The target is Sigma-70 region 2, from Bacteroidales.

Target sequence: MGRPRRTKNEELALEENFKNFFKENYNRFYYYALRFIRDTEICRDIVSDSFHYMWERRDNIVFETARSYMYSHVHHLCIDYLRKEKMKENNADKYLTFILGQSQEELQEQEERIEKIMEIIKALPPTTQKVMELCYFERKKYKEAALILELSESGVRKHIMKGLGKIREEFSVNYKKGRY

Starting binder sequence: MTEEEKIIKQAKGFIIALSKTKPEDVTPEEEEKLDNLLDYLKKQLSHPDFKILYKAAKEVMKRFFIYKMEN

Folding the sequences together gives this model.
């Protein structure tokens, strides 16, 4: 004959004891999870999931060991979360190169060209620089940039042509010096 | 399939298609869609899959930017 099932009164008492345990210990487990994970919402989710997990298995848990049970499960979920985040970061670079069909070296070359272009733009006369930034970084239309900078649209176009001309001159000079 | 999974799949397909498109062949409509996608993904960076897609979309946009500056 197995262990007798709980009566209705015993089940209600267990529910009340669980609610009290929850209220008394929630912050304890929350701050424990924060030692591993900075994200407060993830910590709240882990602690809530751990209490739910314990309640589902209440037939197998002696109340005197509930605190140790909870620490073990919260710890397990924290470690699983950290392992999943590390795996996603390691796979992210590999997945990025797969999505784009570009090697890490090609992405690095792209970044270096951006940095050079940014250096050239920063060295432009102030108004030309602002026009380039509004139109190409903030993606404003020429009319919008003209309004912001108190210029005509033709004035904006002149600044764009000057800025692009400087960039293209710089890359043309580099190729002529034997850079491939 | 969840709504998030549908969005991730559609965004991934769009980014892959643009990554294979020559910059000179990208239409203004496609570039605007990419810009809108970047704005959406930028607000979702806590989700690891959206963070990866944001990085990919940015690399495609950088490629278009370089083309415009140099040509």
């Amino acid at each position: 004959m197995g262990r007798p099932r709980r009566t209705k009164n015993e089940e209600l008492a267990l529910e009340e004891n669980f609610k009290n345990f929850f209220k008394e210990n929630y912050n304890r487990f929350y701050y424990y999870a924060l030692r591993f994970i900075r994200d407060t919402e993830i910590c709240r989710d882990i602690v809530s999931d751990s209490f739910h997990y314990m309640w589902e298995r209440r037939d197998n848990i002696v109340f005197e060991t509930a605190r140790s049970y909870m620490y073990s499960h919260v710890h397990h979920l924290c470690i699983d979360y950290l392992r999943k985040e590390k795996m996603k970061e390691n796979n992210a670079d590999k997945y990025l190169t797969f999505i784009l069909g570009q090697s890490q070296e090609e992405l690095q070359e792209q970044e270096e060209r951006i940095e050079k272009i940014m250096e050239i733009i920063k060295a432009l006369p102030p108004t030309t620089q602002k026009v380039m930034e509004l139109c190409y970084f903030e993606r404003k239309k020429y009319k919008e940039a003209a309004l912001i900078l108190e210029l005509s649209e033709s004035g904006v176009r002149k600044h764009i042509m000057k800025g692009l001309g400087k960039i293209r001159e710089e890359f043309s000079v580099n190729y002529k010096k034997g850079r491939y | 399939m969840t709504e998030e999974e549908k969005i991730i799949k559609q965004a991934k397909g769009f980014i892959i298609a643009l990554s294979k498109t020559k910059p000179e062949d990208v239409t203004p409509e496609e570039e605007e869609k990419l810009d809108n996608l970047l704005d959406y993904l930028k607000k979702q960076l806590s989700h690891p899959d959206f963070k990866i897609l944001y990085k990919a979309a940015k690399e495609v946009m950088k490629r278009f930017f370089i083309y415009k500056m140099e040509n």

Everything described here, structures and outcomes alike, comes from a structural model's computations; the effects are plausible, but none has been measured.

Binding was evaluated for I15F/E59R, which was predicted to help. Glu59, in the binder's helix 3, had packed on the target's Leu100 and Leu107 and hydrogen-bonded to Gln110. Arg59 kept the two leucines, added Leu96, and reached a new set of polar partners: a salt bridge with the target's Asp93, plus hydrogen bonds to that residue's backbone, Thr97 and Gln102. Residue 15, in helix 1, made only slight contact either way, with Ile99 before and Leu100 after. The binder also shifted in its docking, so the gain can't be pinned on one swap, though pairing a positive arginine with a negative aspartate probably suited this spot. The double mutant became the baseline.

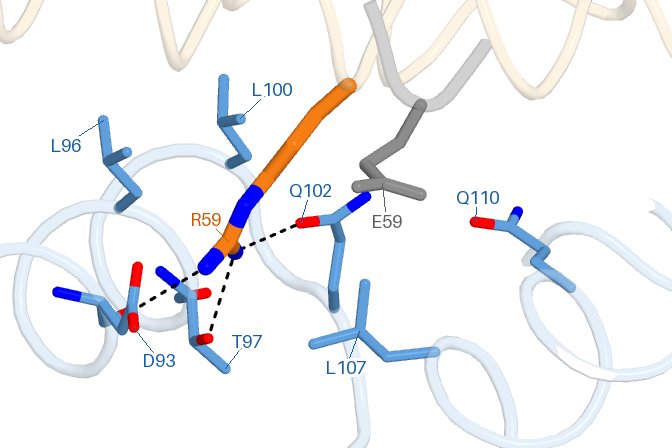
E59R in close-up, with the old side chain in gray, the new one in orange and target residues, including Asp93, Leu100 and Gln110, in blue. Each close-up shows one of several predicted models, with close polar atoms joined by dashes; the discussion ignores those that don't recur across predictions.

Binding verdict, S19L/R59L/I66V in the binder: predicted to worsen, and by a lot. In the baseline, Ser19 in helix 1 hydrogen-bonded to the backbone of the target's Leu100, Arg59 held Asp93, and Ile66 in helix 3 packed on Gln110, Arg113 and Ile114. The model could not settle on a docked arrangement for the variant, so its new contacts can't be read. One likely factor is that leucine has no charge or polar group to replace what Arg59 offered Asp93, but three swaps came together and the blame can't be divided. The baseline stayed put.

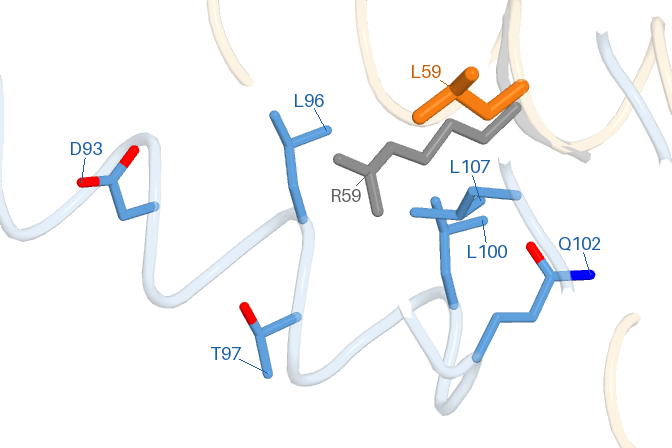
R59L in close-up, with target residues including Asp93, Leu96, Leu100 and Leu107.

Introducing D35S/M61I/I66E into the binder was predicted to decrease its affinity for the target, again by a wide margin. Asp35, in helix 2, had formed a salt bridge with the target's Arg139, while Met61, in helix 3, only grazed that same arginine. Ile66 had its packing on Gln110, Arg113 and Ile114. Once more the docking was too uncertain to show what replaced these contacts. Serine cannot form Asp35's salt bridge, and a charged glutamate is a poor match for greasy Ile114; either could have contributed. The baseline did not change.

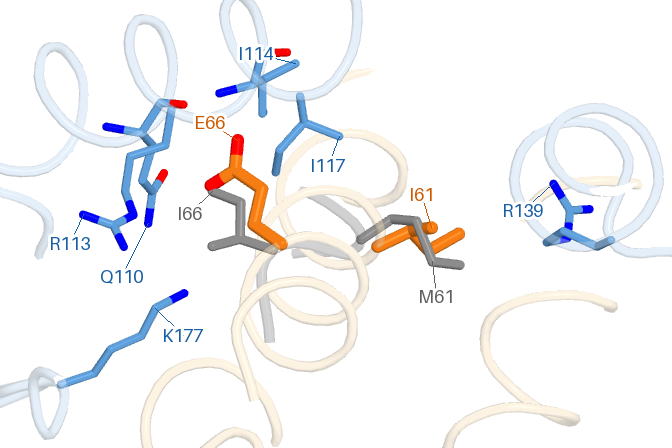
I66E and M61I, with the variant laid onto the earlier design's pose, near target residues including Arg113, Ile114 and Arg139.

For the K12E/D35N/M61Y variant, we'd expect binding to be stronger than the baseline's. In helix 1, Lys12 had only brushed the target's Tyr95 and Ile99; Glu12 hydrogen-bonded to Tyr95 and packed on it. Asn35 gave up the salt bridge with Arg139 but hydrogen-bonded to it through both side chain and backbone. Tyr61 packed on Arg139 and hydrogen-bonded to the backbone of the target's Tyr136. Arg59 lost some hydrogen bonds but kept its salt bridge with Asp93. The new side chains plausibly helped by combining polar groups with more contact, though their shares can't be separated. All three swaps entered the baseline.

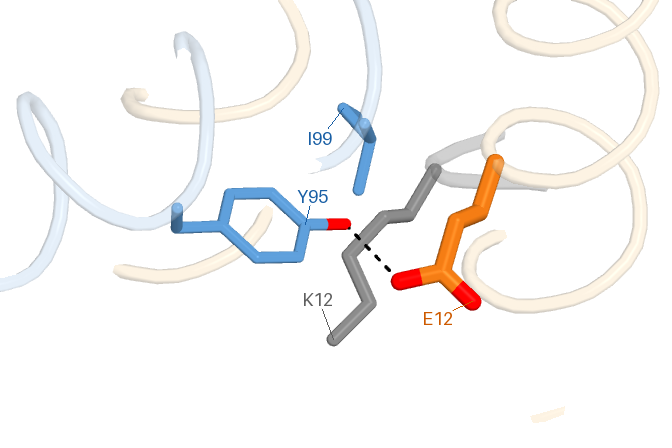
K12E in close-up, beside the target's Tyr95 and Ile99.

Binding was evaluated for E12A/L38Y, which was predicted to hurt. Ala12 lost both the hydrogen bond and the packing that Glu12 had made with Tyr95. In helix 2, Leu38 had packed on the target's Arg139, but Tyr38 found no lasting contact. Nearby, Tyr61 exchanged its hydrogen bond to the backbone of Tyr136 for one to Arg139. Alanine is too small and nonpolar to do glutamate's job, which probably mattered, but L38Y may share the cost. The baseline held.

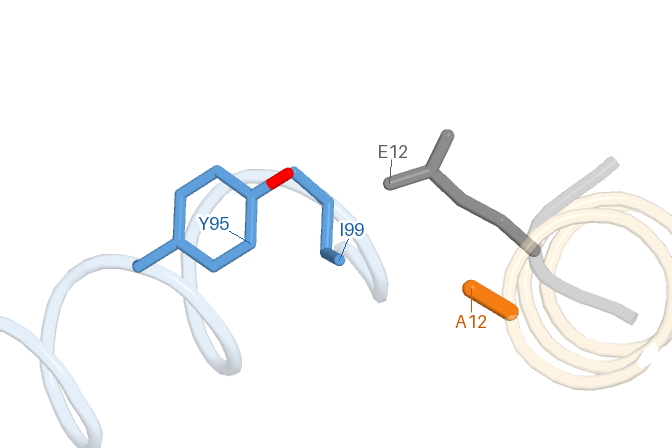
E12A in close-up, beside the target's Tyr95 and Ile99.

Binding verdict, F15R/R59A in the binder: predicted to be much worse. Arg59 had bridged to the target's Asp93 and packed on Leu96, Leu100 and Leu107; Ala59 merely touched Gln102 and Gln110. Arg15 made no more than slight contact with Ile99, much as Phe15 had with Leu100. The docking shifted too, and Glu12 lost Tyr95 while Ile16 lost Ile99. Cutting a long, charged side chain down to a methyl group likely removed useful contact, although F15R was along for the ride. The baseline was kept.

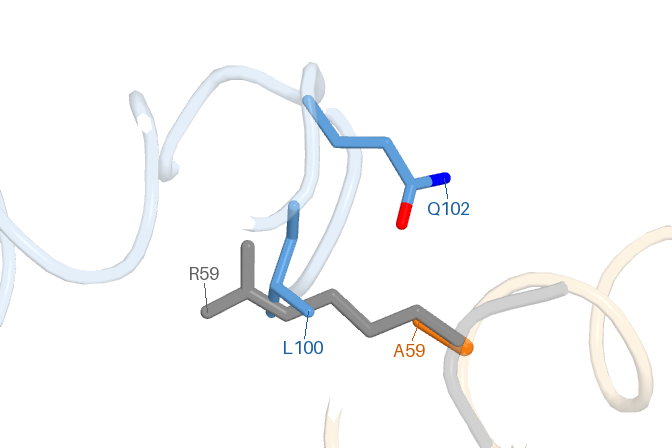
R59A, with the old binder laid onto the new pose, near the target's Leu100 and Gln102.

Introducing K55R/M69R/N71D into the binder was predicted to decrease its affinity for the target sharply. Met69, near the end of helix 3, had packed on the target's Ile117, Tyr136, Leu164 and Ile167, with its backbone hydrogen-bonded to Arg168. Lys55, earlier in that helix, had packed on Leu96, and Asn71, in the loop at the tail, scarcely met Arg168. No dependable pose emerged for the variant. Putting a charged arginine among mostly greasy residues is the likeliest problem, but this trio doesn't prove it. The baseline remained.

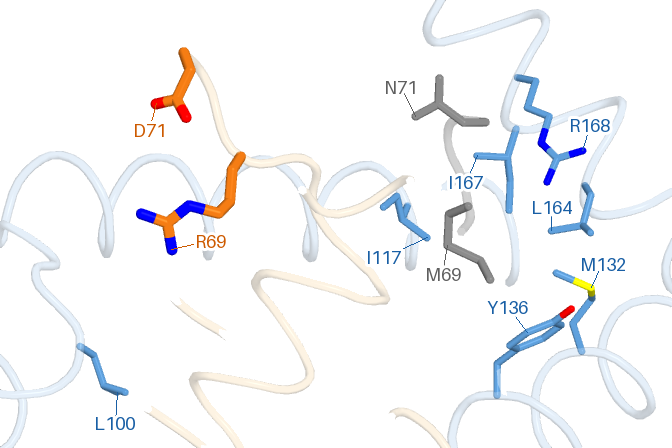
M69R and N71D, with the variant laid onto the earlier design's pose, near target residues including Ile117, Tyr136, Leu164 and Arg168.

For the Y40F variant, we'd expect binding to be on par with the baseline's. Residue 40, in helix 2, had no lasting contact with the target as tyrosine and none as phenylalanine. Elsewhere, the binder's Phe65 lost its packing on the target's Ile114, with no visible penalty. Removing a hydroxyl that touches nothing on the target would be expected to matter little. The swap was not carried forward.

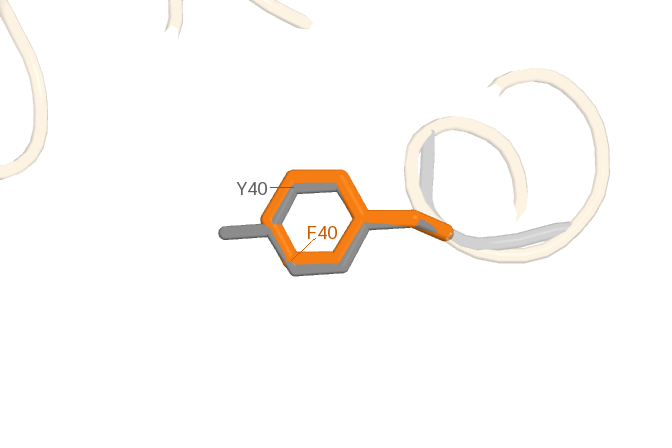
Y40F, with the old binder laid onto the new pose and no target residue close enough to be drawn.

Binding was evaluated for E12A/I16L, which was predicted to hurt badly. Glu12's hydrogen bond and packing with Tyr95 disappeared, and Ala12 packed on the target's Ile99 instead. One turn along helix 1, Ile16 had packed on Ile99; Leu16 moved to Leu100, which Ala56 of the binder now met as well. Losing the polar link to Tyr95 probably hurt, but the contacts alone don't account for so large a drop. The baseline was unchanged.

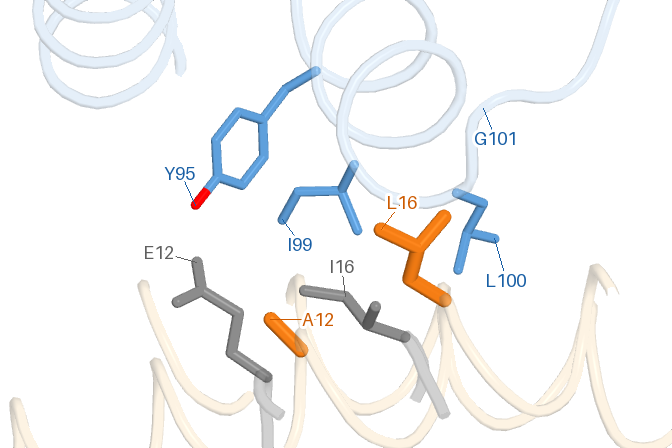
E12A and I16L in close-up, with the target's Tyr95, Ile99, Leu100 and Gly101.

Binding verdict, I16F/E70Q in the binder: predicted to worsen. Phe16 still packed on the target's Ile99 and added Gly101. At the far end of helix 3, Glu70 had formed a salt bridge with Arg113 and packed on Phe171; Gln70 kept only the packing. Arg59 also lost its contact with Leu96. Glutamine carries no charge to pair with Arg113, a reasonable explanation for the loss, though I16F may have played a part. The baseline stood.

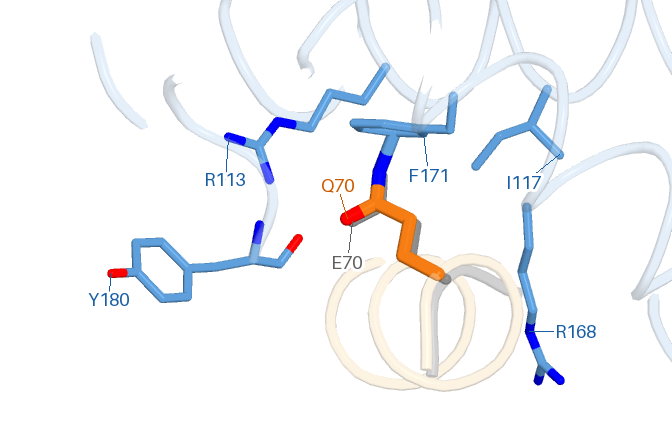
E70Q in close-up, with target residues including Arg113 and Phe171.

Introducing I16M/N35D into the binder was predicted to leave its affinity for the target unchanged. Met16 kept Ile99 and extended its packing to the target's His75 and Ile79. Asp35 traded Asn35's hydrogen bonds with Arg139 for a salt bridge. Both swaps kept the general character of their sites, one greasy and one polar, which may be why little changed. Neither was adopted.

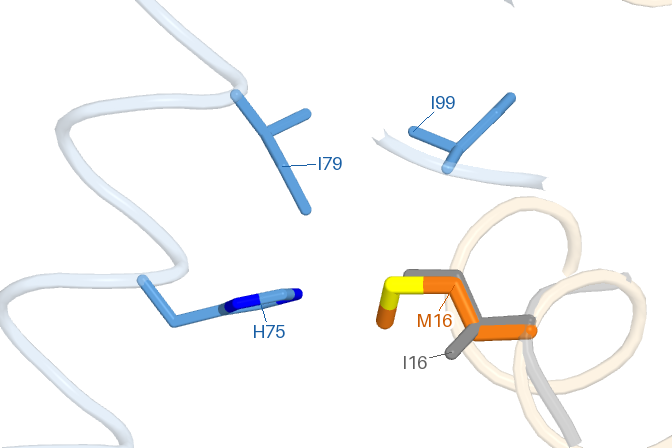
I16M, with the old binder laid onto the new pose, near the target's His75, Ile79 and Ile99.

For the S46D variant, we'd expect binding to be on par with the baseline's. Residue 46 sits in the loop between helices 2 and 3, and neither serine nor aspartate made steady contact with the target. Phe65 again lost its packing on Ile114. A new charge with no close partner on the target had little to act on. The baseline kept its serine.

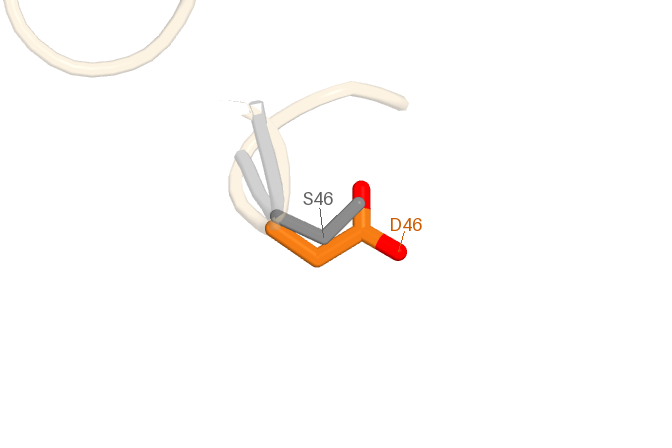
S46D, with the old binder laid onto the new pose and no target residue close enough to be drawn.

Binding was evaluated for F65L, which was predicted to help. Phe65, in helix 3, had packed on the target's Ile114, Ile117, Tyr136 and Phe137; Leu65 held on to only Tyr136 and Phe137. Elsewhere, Ala56 gained packing on Leu100, and the backbone of Arg59 gained a hydrogen bond to Gln110. This was a lone swap, so the improvement belongs to it. A smaller greasy side chain may simply fit better here, but the contacts don't settle the matter. Leu65 joined the baseline.

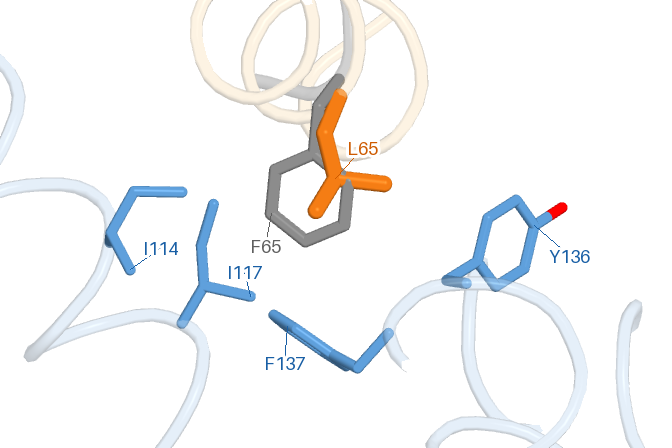
F65L in close-up, with the target's Ile114, Ile117, Tyr136 and Phe137.

Binding verdict, A56P/R63K in the binder: predicted to be far worse. Pro56, within helix 3, packed on more of the target than Ala56 had, adding Leu96 and Ile99 to Leu100. Lys63, like Arg63, made only marginal contact. Yet Glu12 lost its packing on Tyr95, Asp49 lost its salt bridge with Lys86, and Ile52 lost Leu96. Proline tends to disrupt helices, which could explain why extra local packing didn't pay, though R63K was present too. The baseline was retained.

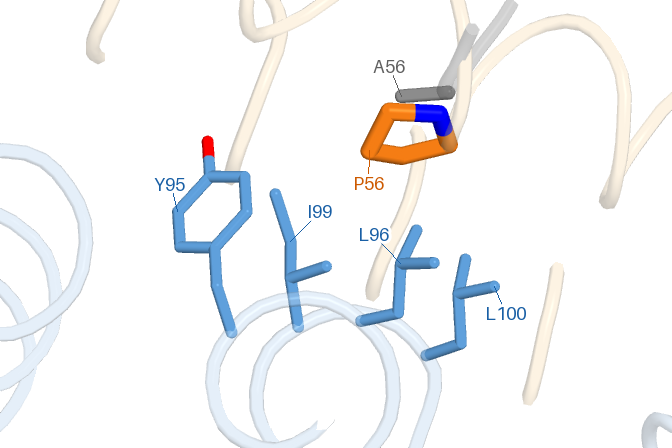
A56P in close-up, with the target's Tyr95, Leu96, Ile99 and Leu100.

Introducing K55R/R59E into the binder was predicted to increase its affinity for the target. Lys55 had packed on Leu96; Arg55 formed a salt bridge with the target's Asp93. Glu59, the residue the starting design had here, packed on Leu100 and Leu107 and hydrogen-bonded to Gln110 through both side chain and backbone. Phe15 also gained packing on Ile99. The likely benefit is a division of labor, with positive Arg55 serving Asp93 and Glu59 serving Gln110, though the pair was tested only together. Both became part of the baseline.

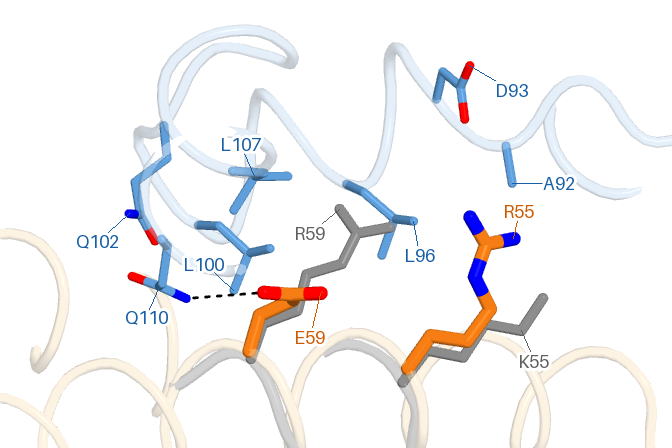
R59E and K55R in close-up, with target residues including Asp93, Leu96, Leu100 and Gln110.

For the I16K/I52E variant, we'd expect binding to be weaker than the baseline's. Ile16 had packed on Ile99 and shared a backbone-to-backbone hydrogen bond with it; Lys16 offered only faint contact. Ile52, in helix 3, had packed on the target's Lys86, Ala92, Tyr95 and Leu96, and Glu52 kept just Ala92 and Tyr95. Charged side chains probably suit these largely greasy contacts less well, but the two swaps can't be judged apart. The baseline was left alone.

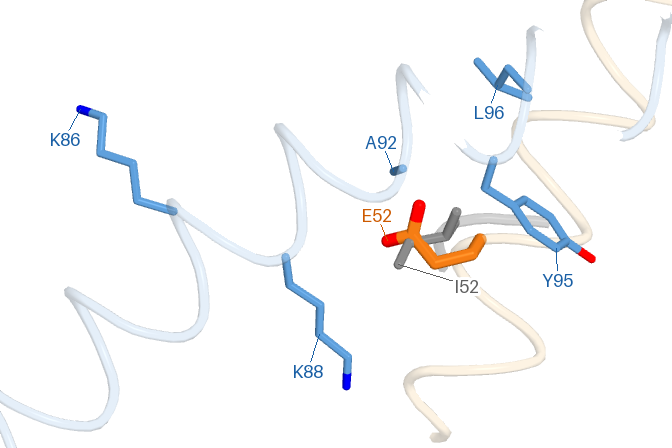
I52E in close-up, with target residues including Lys86, Ala92, Tyr95 and Leu96.

Binding was evaluated for K68Y, which was predicted neither to help nor to hurt. Lys68, in helix 3, had met the target through a backbone hydrogen bond to Arg168. Tyr68 kept that bond, added another to Tyr136, and packed on Tyr136 and Leu164. The extra contacts brought no predicted gain, and they don't reveal why. Lys68 stayed.

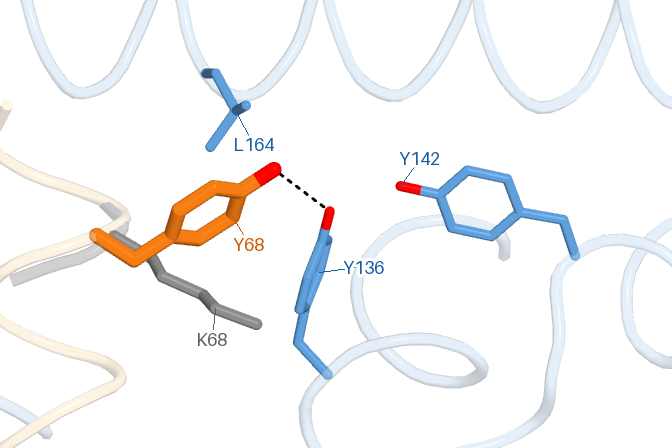
K68Y in close-up, with the target's Tyr136, Tyr142 and Leu164.

The best design overall was the one that emerged from the K55R/R59E round. It was predicted to bind far better than the starting design, from which it differs by K12E, I15F, D35N, K55R, M61Y and F65L.

Final binder sequence: MTEEEKIIKQAEGFFIALSKTKPEDVTPEEEEKLNNLLDYLKKQLSHPDFKILYRAAKEVYKRFLIYKMEN

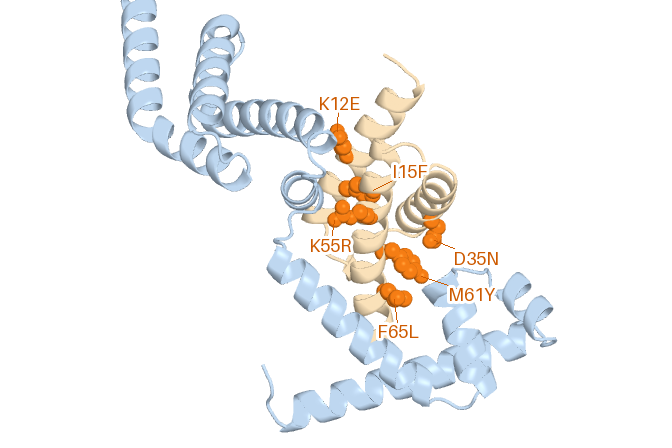
The whole final complex, with the target in pale blue, the binder in pale orange and the side chains that differ from the start as orange spheres.

What does this target want from a binder? The predictions favor a greasy core with well-placed polar groups around it. In helix 1, position 12 suits a glutamate that can engage Tyr95; alanine appeared only in losing combinations. Position 16 suits isoleucine, with methionine tolerated, against Ile99. In helix 2, asparagine or aspartate at 35 can hold Arg139, with Leu38 packing alongside.

Helix 3 carries most of the interface. Ile52 covers Ala92 and Tyr95, Arg55 pairs with Asp93, and Glu59 serves Gln110 while packing on Leu100 and Leu107. Arginine also worked at 59 in an earlier setting, whereas leucine and alanine there featured in heavy losses. Further along, Tyr61 meets Tyr136 and Arg139, Leu65 is favored over phenylalanine, and Ile66 and Met69 supply greasy contact. Lys62 and Glu70 pair with Glu111 and Arg113.

The predictions advise against charge at 66 and 69, proline at 56, and loss of the charge at 70, though each of these was tested only alongside other swaps. Positions 40 and 46, which don't touch the target, tolerated the single changes tried, as did 68. More contacts didn't always mean a better prediction: F65L gave some up and still came out ahead.